# Mutating a minibinder against bacterial S-adenosylmethionine decarboxylase proenzyme

The target is a bacterial S-adenosylmethionine decarboxylase proenzyme.

Target sequence: MTDRSHPPRPAGIVTAAHAQTPPPPPSRGSLSLVLGRHLLVDFTGCAPALLDDLEHVRVSLLEAVRRSGATIITHVFHQFSPQGITGVVVIAESHVAIHTWPEHGYAAVDIFTCSPTIRPEPVQECLREAFAAEQSHVALVERGI

Starting binder sequence: GKEEEFLKYIKRQVRQILYNFSLSFRYRNKEFAKRGDKEMQERLRRHKKKIIEELIESLKEKFEKLKQ

All structures and binding outcomes here are computed predictions, and none has been tested by experiment.

## Tyr27Ile, Asp37Leu and His47Asn

Predicted affinity with Tyr27Ile, Asp37Leu and His47Asn is greatly improved over the starting design. On the binder's first helix, Ile27 rests against target His38, whereas the tyrosine had no steady partner. On its second helix, Asn47 stays against target Phe80 but gives up the histidine's hydrogen bond to target Thr86. Binder loop position 37 makes no lasting contact either way.

The pose shifts, perhaps because the compact isoleucine fits more closely, though no mutation can take sole credit. This variant becomes the template, the design on which further mutations are made.

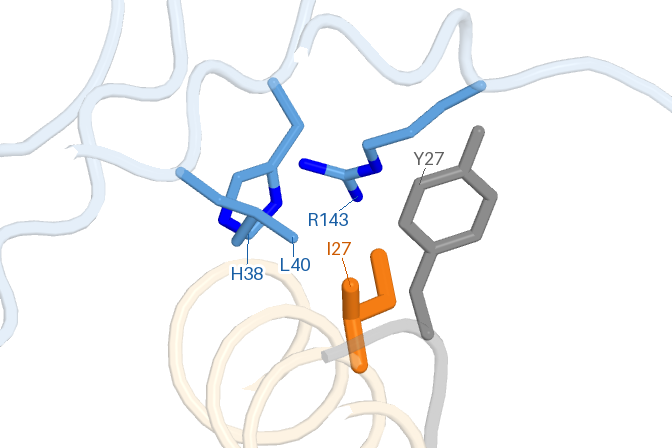
Tyr27Ile, with the old side chain in gray laid onto the new pose, the new one in orange, and target His38, Leu40 and Arg143 in blue. In every panel, a dashed line is a polar contact in that particular model; the text goes by what most predictions agree on, which may be fewer bonds.

## Ser24Asp, Phe32Tyr and Glu39Asp

On this prediction, Ser24Asp, Phe32Tyr and Glu39Asp make binding much weaker. In helix 1, Asp24 keeps the serine's hydrogen bond to target His95 and adds one to His38, but brings a negative charge close to target Asp110. Binder Tyr32 hydrogen-bonds to target Tyr106, and the shorter Asp39 withdraws from the like-charged target Glu103. Repulsion at position 24 may outweigh these apparent gains. The template is kept.

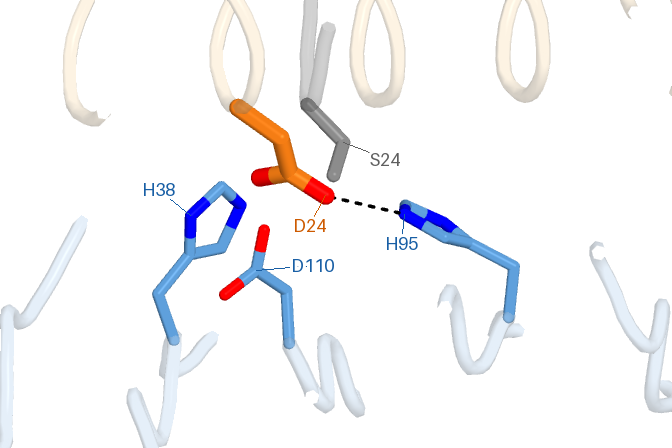
Ser24Asp beside target His38, His95 and Asp110.

## Leu55Tyr

Introducing Leu55Tyr is predicted to lower binding sharply, so the leucine stays. In helix 2, Leu55 makes a hydrophobic contact with target Val76. Tyrosine spreads across target Thr74, His75 and Val76 and hydrogen-bonds to the threonine. The binder shifts, however, and its Phe21 loses target Val88. The larger ring seems to gain local contacts at the expense of the other helix's fit.

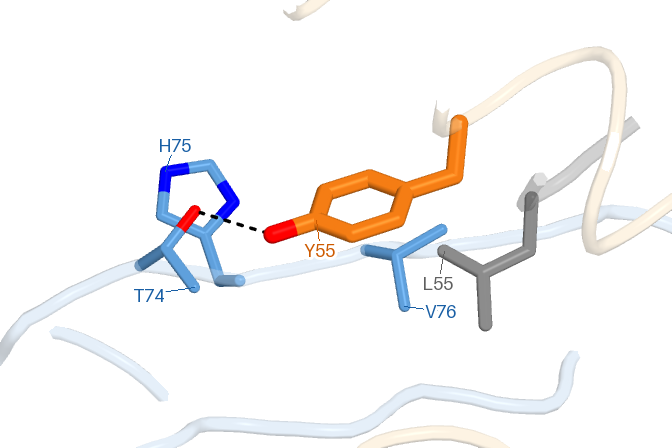
Leu55Tyr beside target Thr74, His75 and Val76.

## Arg28His, Arg43Lys and Glu54Leu

Against Arg28His, Arg43Lys and Glu54Leu, the template remains by far the better predicted binder. Its Arg28, in helix 1, forms salt bridges with target Asp42 and Asp110 and hydrogen-bonds to the backbone of Val109. Histidine, shorter and mostly neutral, reaches only Asp110.

In helix 2, Lys43 preserves the salt bridge to target Glu103, while Leu54 stays against target Val76 and His78 without the glutamate's hydrogen bond. Losing the Arg28 network is the likeliest cause.

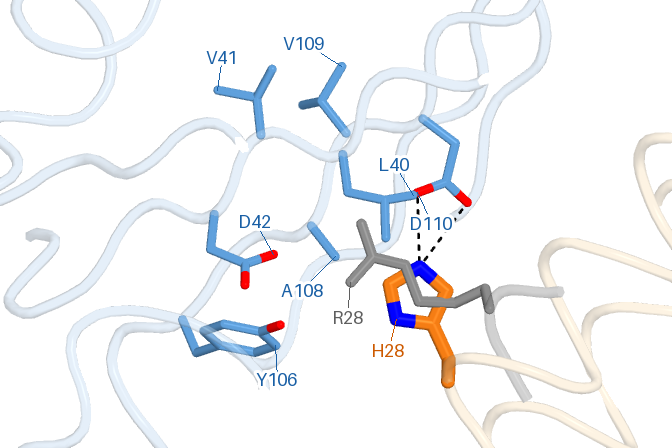
Arg28His with nearby target residues, including Asp42, Val109 and Asp110.

## Arg43Val

Predicted affinity with Arg43Val is compromised, and the mutation is dropped. Binder Arg43 lies along target Trp101 and pairs with Glu103. Valine has neither the reach nor the charge, and the binder adopts a different pose, with Val43 among target Val76, Phe80 and Thr86. This suggests that the arginine helps set where helix 2 sits.

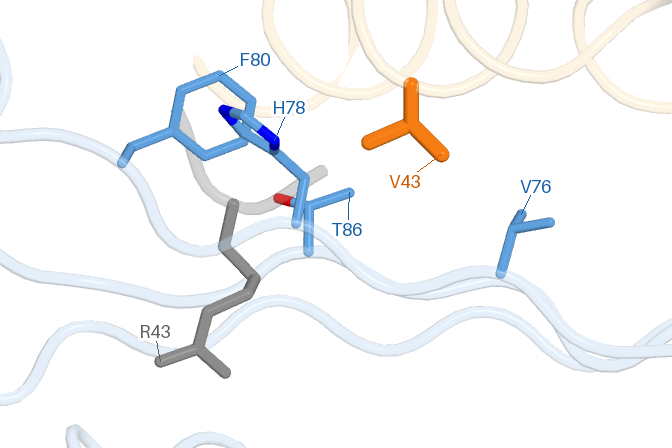
Arg43Val beside target Val76, His78, Phe80 and Thr86, with the old binder laid onto the new pose.

## Met40Ile and Glu54Leu

On this prediction, Met40Ile and Glu54Leu leave binding about the same. In helix 2, flexible Met40 touches target Trp101, His104 and Tyr106, while isoleucine reaches only Trp101. Binder Leu54 again lacks the hydrogen bond to target His78. In the shifted pose, binder Arg12 and Gln13 make polar contacts with target Glu93, which may compensate. Neither mutation is carried forward from this variant.

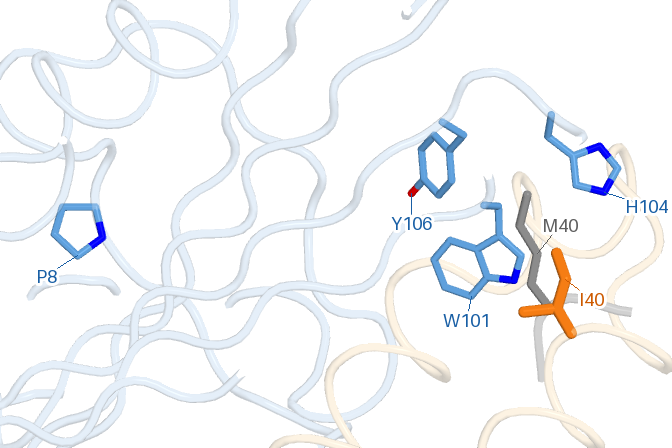
Met40Ile beside target Trp101, His104 and Tyr106.

## Asn20Tyr and Met40Val

Introducing Asn20Tyr and Met40Val is expected to reduce binding greatly. In helix 1, Asn20 touches target Phe112, and tyrosine extends to target His38, His95 and Arg143 as well. Binder Val40 retains only target Trp101. As the pose shifts, binder Ile27 loses His38, so the new ring may be displacing a useful neighbor. The shorter side chain at position 40 could also contribute. The template is unchanged.

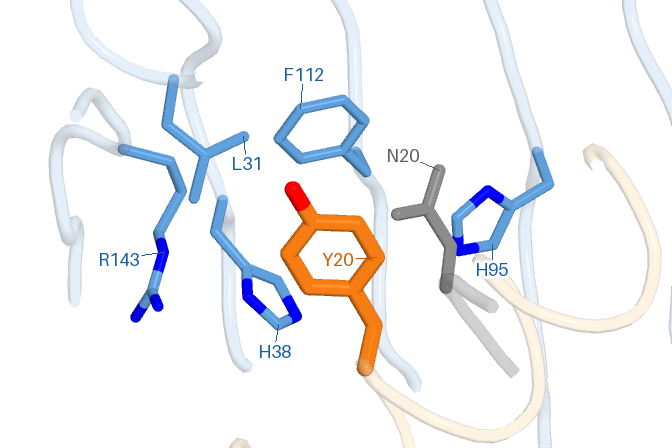
Asn20Tyr among target His38, His95, Phe112 and Arg143.

## Leu23Ile and Arg35Asp

With Leu23Ile and Arg35Asp, the variant falls far behind the template in predicted binding and is set aside. Both helix 1 positions lose their partners: Leu23 leaned on target Arg143, and Arg35 formed a salt bridge with target Asp42. Reversing the charge opposite an acidic residue is a plausible cause, though its effect cannot be separated from the altered branching at position 23.

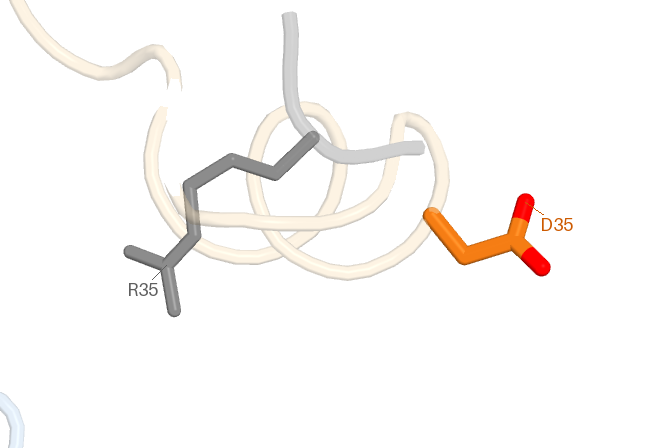
Arg35Asp, with no target residue near enough to be drawn.

## Ile27Thr, Glu39Gln and Lys50Tyr

Predicted affinity with Ile27Thr, Glu39Gln and Lys50Tyr is severely compromised. In the template, Ile27 contacts target His38, Glu39 sits near target Glu103, and Lys50 in helix 2 lies across target His78 and Phe80. The variant cannot be placed reliably on the target, so there are no new contacts to explain the result. The template stands.

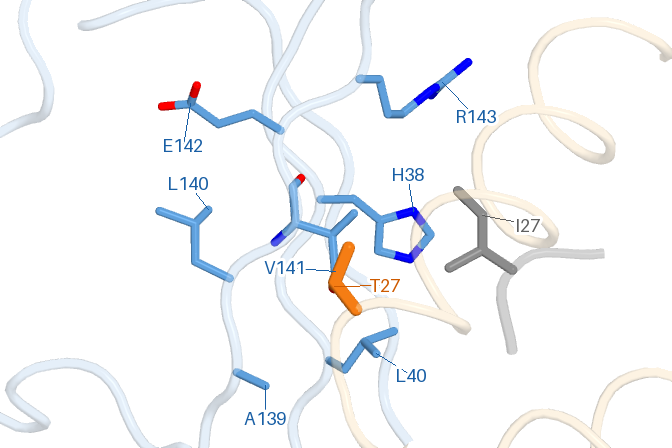
Ile27Thr laid onto the template's pose, near target His38, Leu40, Val141 and Arg143.

## Glu31Trp, Met40Ile and Ile51Asn

On this prediction, Glu31Trp, Met40Ile and Ile51Asn make binding far weaker, and none is kept. In helix 1, Glu31 only grazes target Leu40, whereas tryptophan settles against Leu40 and Ala139. Binder Ile40 loses target Tyr106, and position 51 in helix 2 trades target Thr86 for Phe80. Since Met40Ile was tolerated in an earlier pair, suspicion falls on the bulky tryptophan or on the polar asparagine replacing a hydrophobic contact.

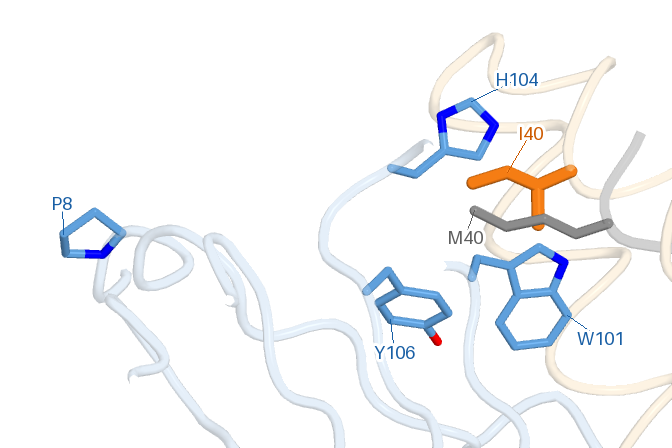
Met40Ile with target Pro8, Trp101, His104 and Tyr106.

## Phe21Tyr

Introducing Phe21Tyr is predicted to raise binding, and this variant becomes the template. In helix 1, phenylalanine contacts target Val88 and His95. Tyrosine keeps Val88, and a shift in pose brings binder Ile51 against target Phe80. No hydrogen bond appears for the added hydroxyl, so the contacts do not fully explain the gain, which may come from better overall seating.

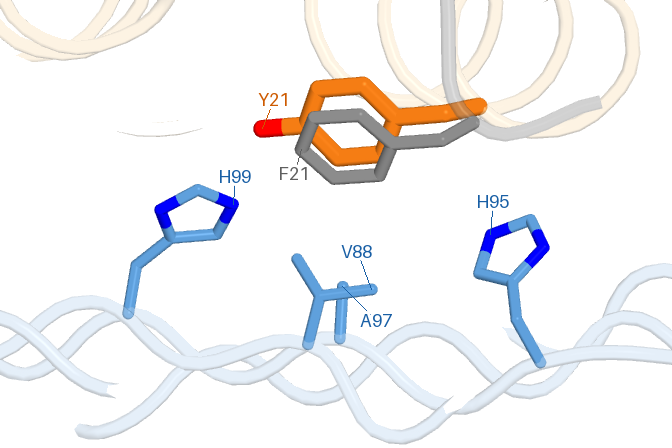
Phe21Tyr beside target Val88, His95, Ala97 and His99.

## Ile27Ala, Leu37Phe and Lys38Arg

Against Ile27Ala, Leu37Phe and Lys38Arg, the template remains much the better predicted binder. Its Ile27 fits against target His38 and Val141, while alanine only brushes target His38 and Leu40. Binder positions 37 and 38 have no steady target contact before or after. The loss of hydrophobic bulk at position 27 is therefore the most direct explanation, although it is not tested alone.

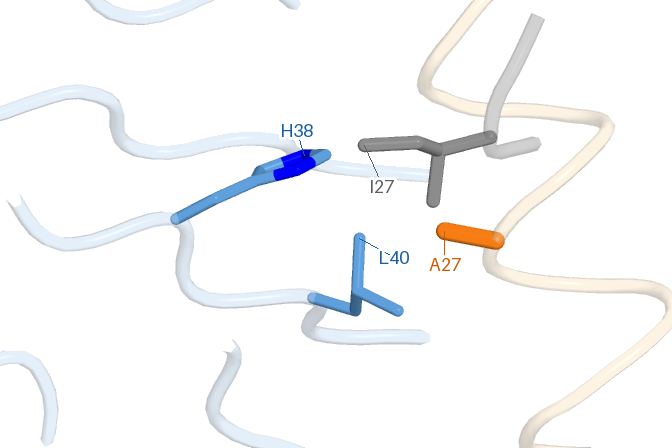
Ile27Ala beside target His38 and Leu40.

## Ser58Thr

Predicted affinity with Ser58Thr is heavily compromised, so the serine stays. In helix 2, Ser58 hydrogen-bonds to target Thr74. Threonine also carries a hydroxyl, yet it loses that bond and touches target Val76 instead. The shift extends to helix 1, where Ser24 loses target His95 and Ile27 loses target His38. The added methyl group apparently disturbs a closely fitted site.

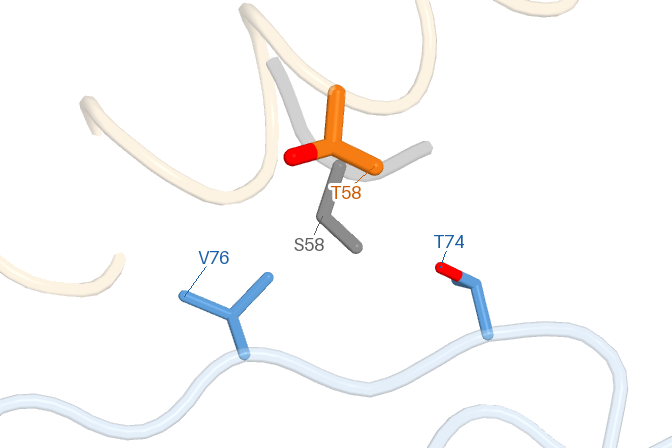
Ser58Thr beside target Thr74 and Val76.

## Leu23Glu and Glu54Leu

On this prediction, Leu23Glu and Glu54Leu make binding stronger, and both enter the template. Binder position 23 exchanges contact with target Arg143 for Phe112, and the glutamate forms no salt bridge. Binder Leu54 keeps target Val76 and His78 without the hydrogen bond, while its neighbor Leu55 gains target Val88.

Leucine plausibly suits this valine-rich surface. However, Glu54Leu brought no gain alongside Met40Ile, so the credit belongs to the present pair.

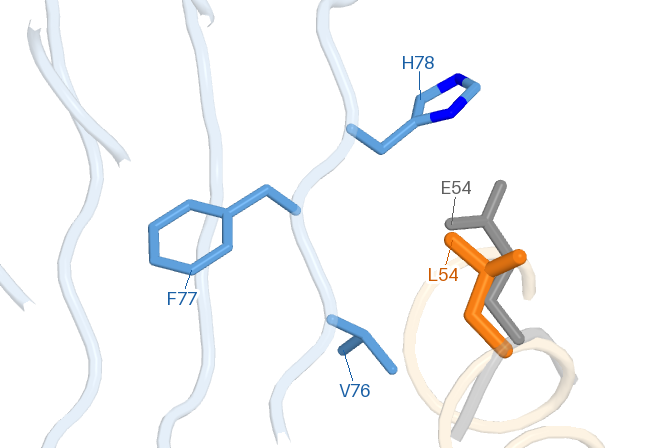
Glu54Leu beside target Val76, Phe77 and His78.

## Phe32Trp, Met40Ile and Lys62Glu

Introducing Phe32Trp, Met40Ile and Lys62Glu is predicted to lower binding steeply. Binder Phe32 and Met40 each touch both Trp101 and Tyr106 of the target, but Trp32 keeps only Tyr106 and Ile40 only Trp101. Near the end of helix 2, Lys62 hydrogen-bonds to the backbone of target Ile73, a bond that glutamate loses. Either loosened patch could account for the drop, and the template is retained.

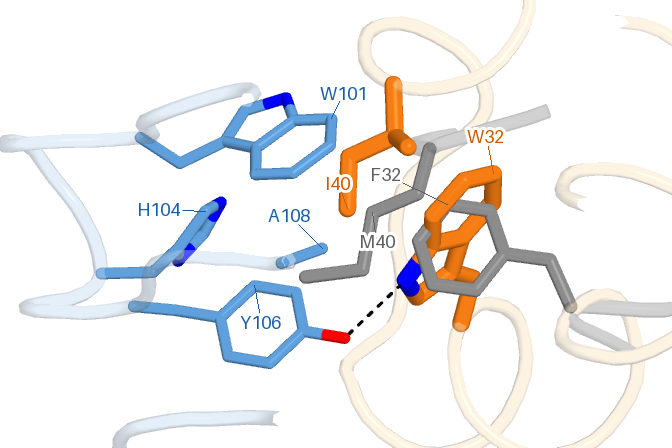
Met40Ile and Phe32Trp beside target Trp101, His104, Tyr106 and Ala108.

## Arg28Asn and Met40Ile

With Arg28Asn and Met40Ile, predicted binding falls far short of the template, which stays in place. Like histidine before it, binder Asn28 hydrogen-bonds to target Asp110 but cannot replace the salt bridges or the contacts with target Leu40 and Ala108. Binder Ile40 again loses target Tyr106. Both variants at position 28 point to a need for length and positive charge, though neither isolates it.

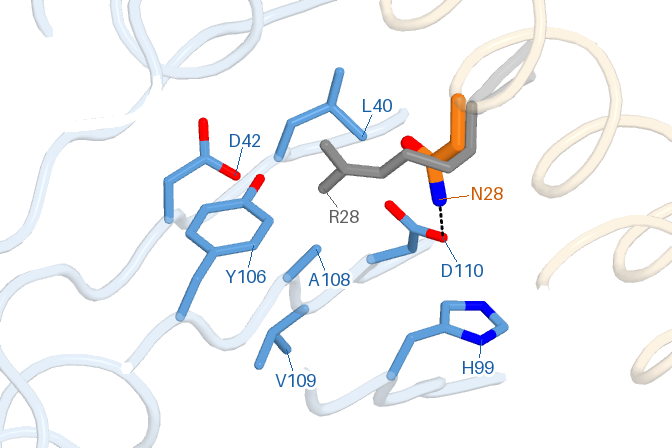
Arg28Asn with nearby target residues, including Leu40, Asp42, Ala108 and Asp110.

## Asn47Leu and Lys62Trp

Predicted affinity with Asn47Leu and Lys62Trp is greatly reduced, and both are dropped. Binder Leu47 keeps target Phe80 and adds Thr86. Binder Trp62 still touches target Ile73 but loses the hydrogen bond to its backbone. That loss is shared with Lys62Glu and may matter here too, although leucine could also be driving the shift in pose.

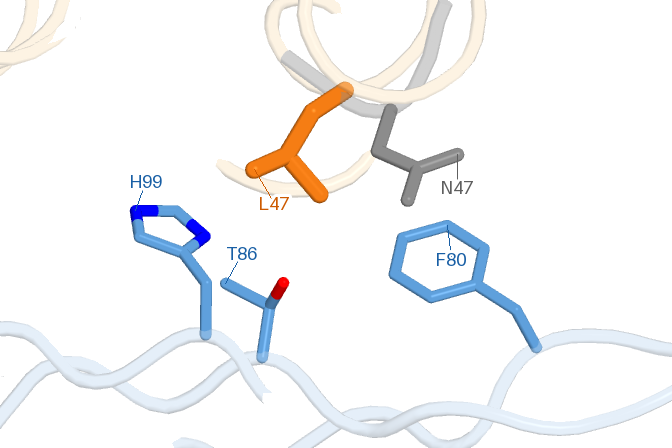
Asn47Leu beside target Phe80, Thr86 and His99.

## Glu31Met

On this prediction, Glu31Met makes binding weaker. In the current template, Glu31 rests against target Ile13 and Leu40, whereas methionine only skims target Asp42 and Tyr106. Binder Arg35, one helical turn away, also loses its salt bridge to Asp42. The glutamate may help position that arginine, and it is retained.

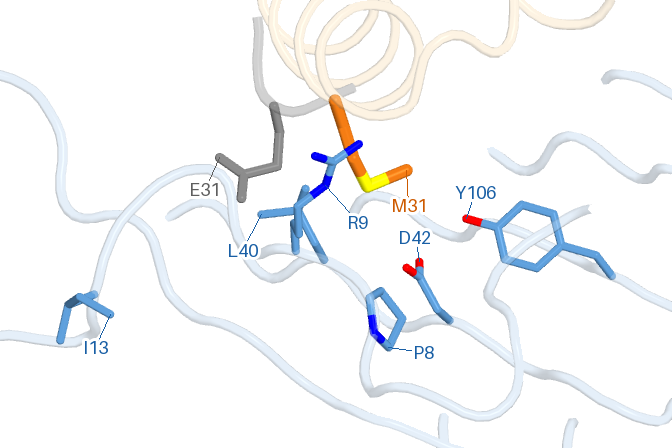
Glu31Met near target Ile13, Leu40, Asp42 and Tyr106.

## Arg43Glu, Lys50Arg and Ser58Leu

Introducing Arg43Glu, Lys50Arg and Ser58Leu is expected to cut binding sharply. Binder Glu43 hydrogen-bonds to target Trp101 but faces Glu103 with a like charge where there was a salt bridge. Binder Arg50 loses target Phe80, and Leu58 cannot make the serine's hydrogen bond to target Thr74. The earlier single mutations at 43 and 58 suggest that both positions contribute. The template is kept.

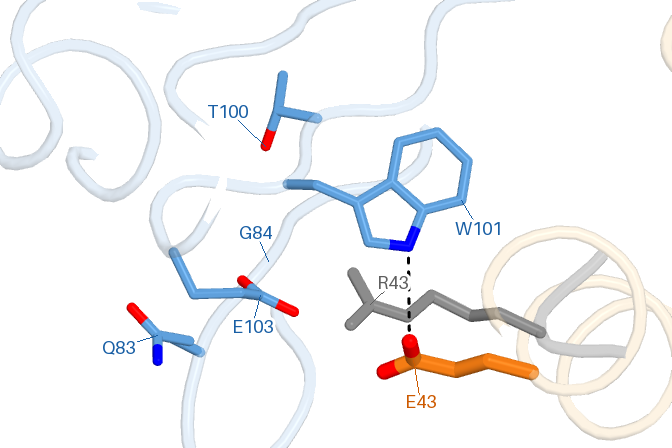
Arg43Glu near target Gln83, Trp101 and Glu103.

## The final design

The best design carries Phe21Tyr, Leu23Glu, Tyr27Ile, Asp37Leu, His47Asn and Glu54Leu. It is predicted to bind far better than the starting design, with a confidently modelled interface.

Final binder sequence: GKEEEFLKYIKRQVRQILYNYSESFRIRNKEFAKRGLKEMQERLRRNKKKIIELLIESLKEKFEKLKQ

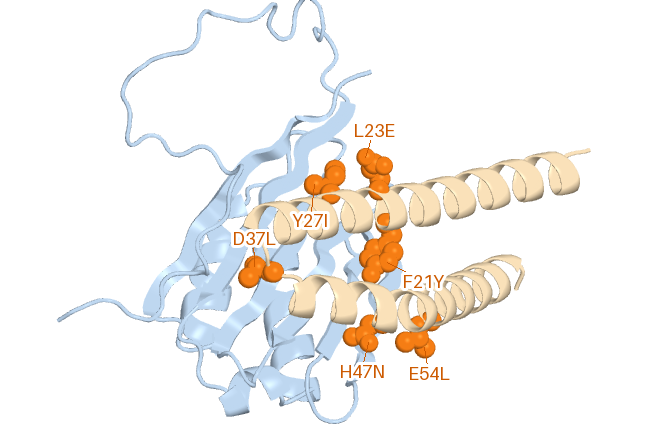
The final complex, with the target in pale blue, the binder in pale orange and the side chains that differ from the start as orange spheres.

## What this target wants from a binder

The predictions favor two helices laid across the target's strands, with positive side chains facing its acidic residues. Binder Arg28 pairs with target Asp42 and Asp110, Arg35 with target Asp42, and Arg43 with target Glu103. Nearby, binder Phe32, Met40 and Leu44 cover the aromatic patch around target Trp101.

On helix 1, the favored side chains are tyrosine at 21, a compact hydrophobic residue at 27, small neutral polar residues at 20 and 24, and glutamate at 31. On helix 2, they are aliphatic residues at 51, 54 and 55, with Leu54 favored in combination with Glu23. Binder Ser58 and Lys62 then supply hydrogen bonds to target Thr74 and the Ile73 backbone.

The predictions argue against acidic residues at binder positions 24, 35 and 43, shorter side chains at 27 and 28, and large rings at 20 and 55. The evidence is firmest at 21, 31, 43, 55 and 58, where mutations are tested alone. Extra contacts at one position often come with losses elsewhere, so the favored side chains are those that preserve the fit of both helices.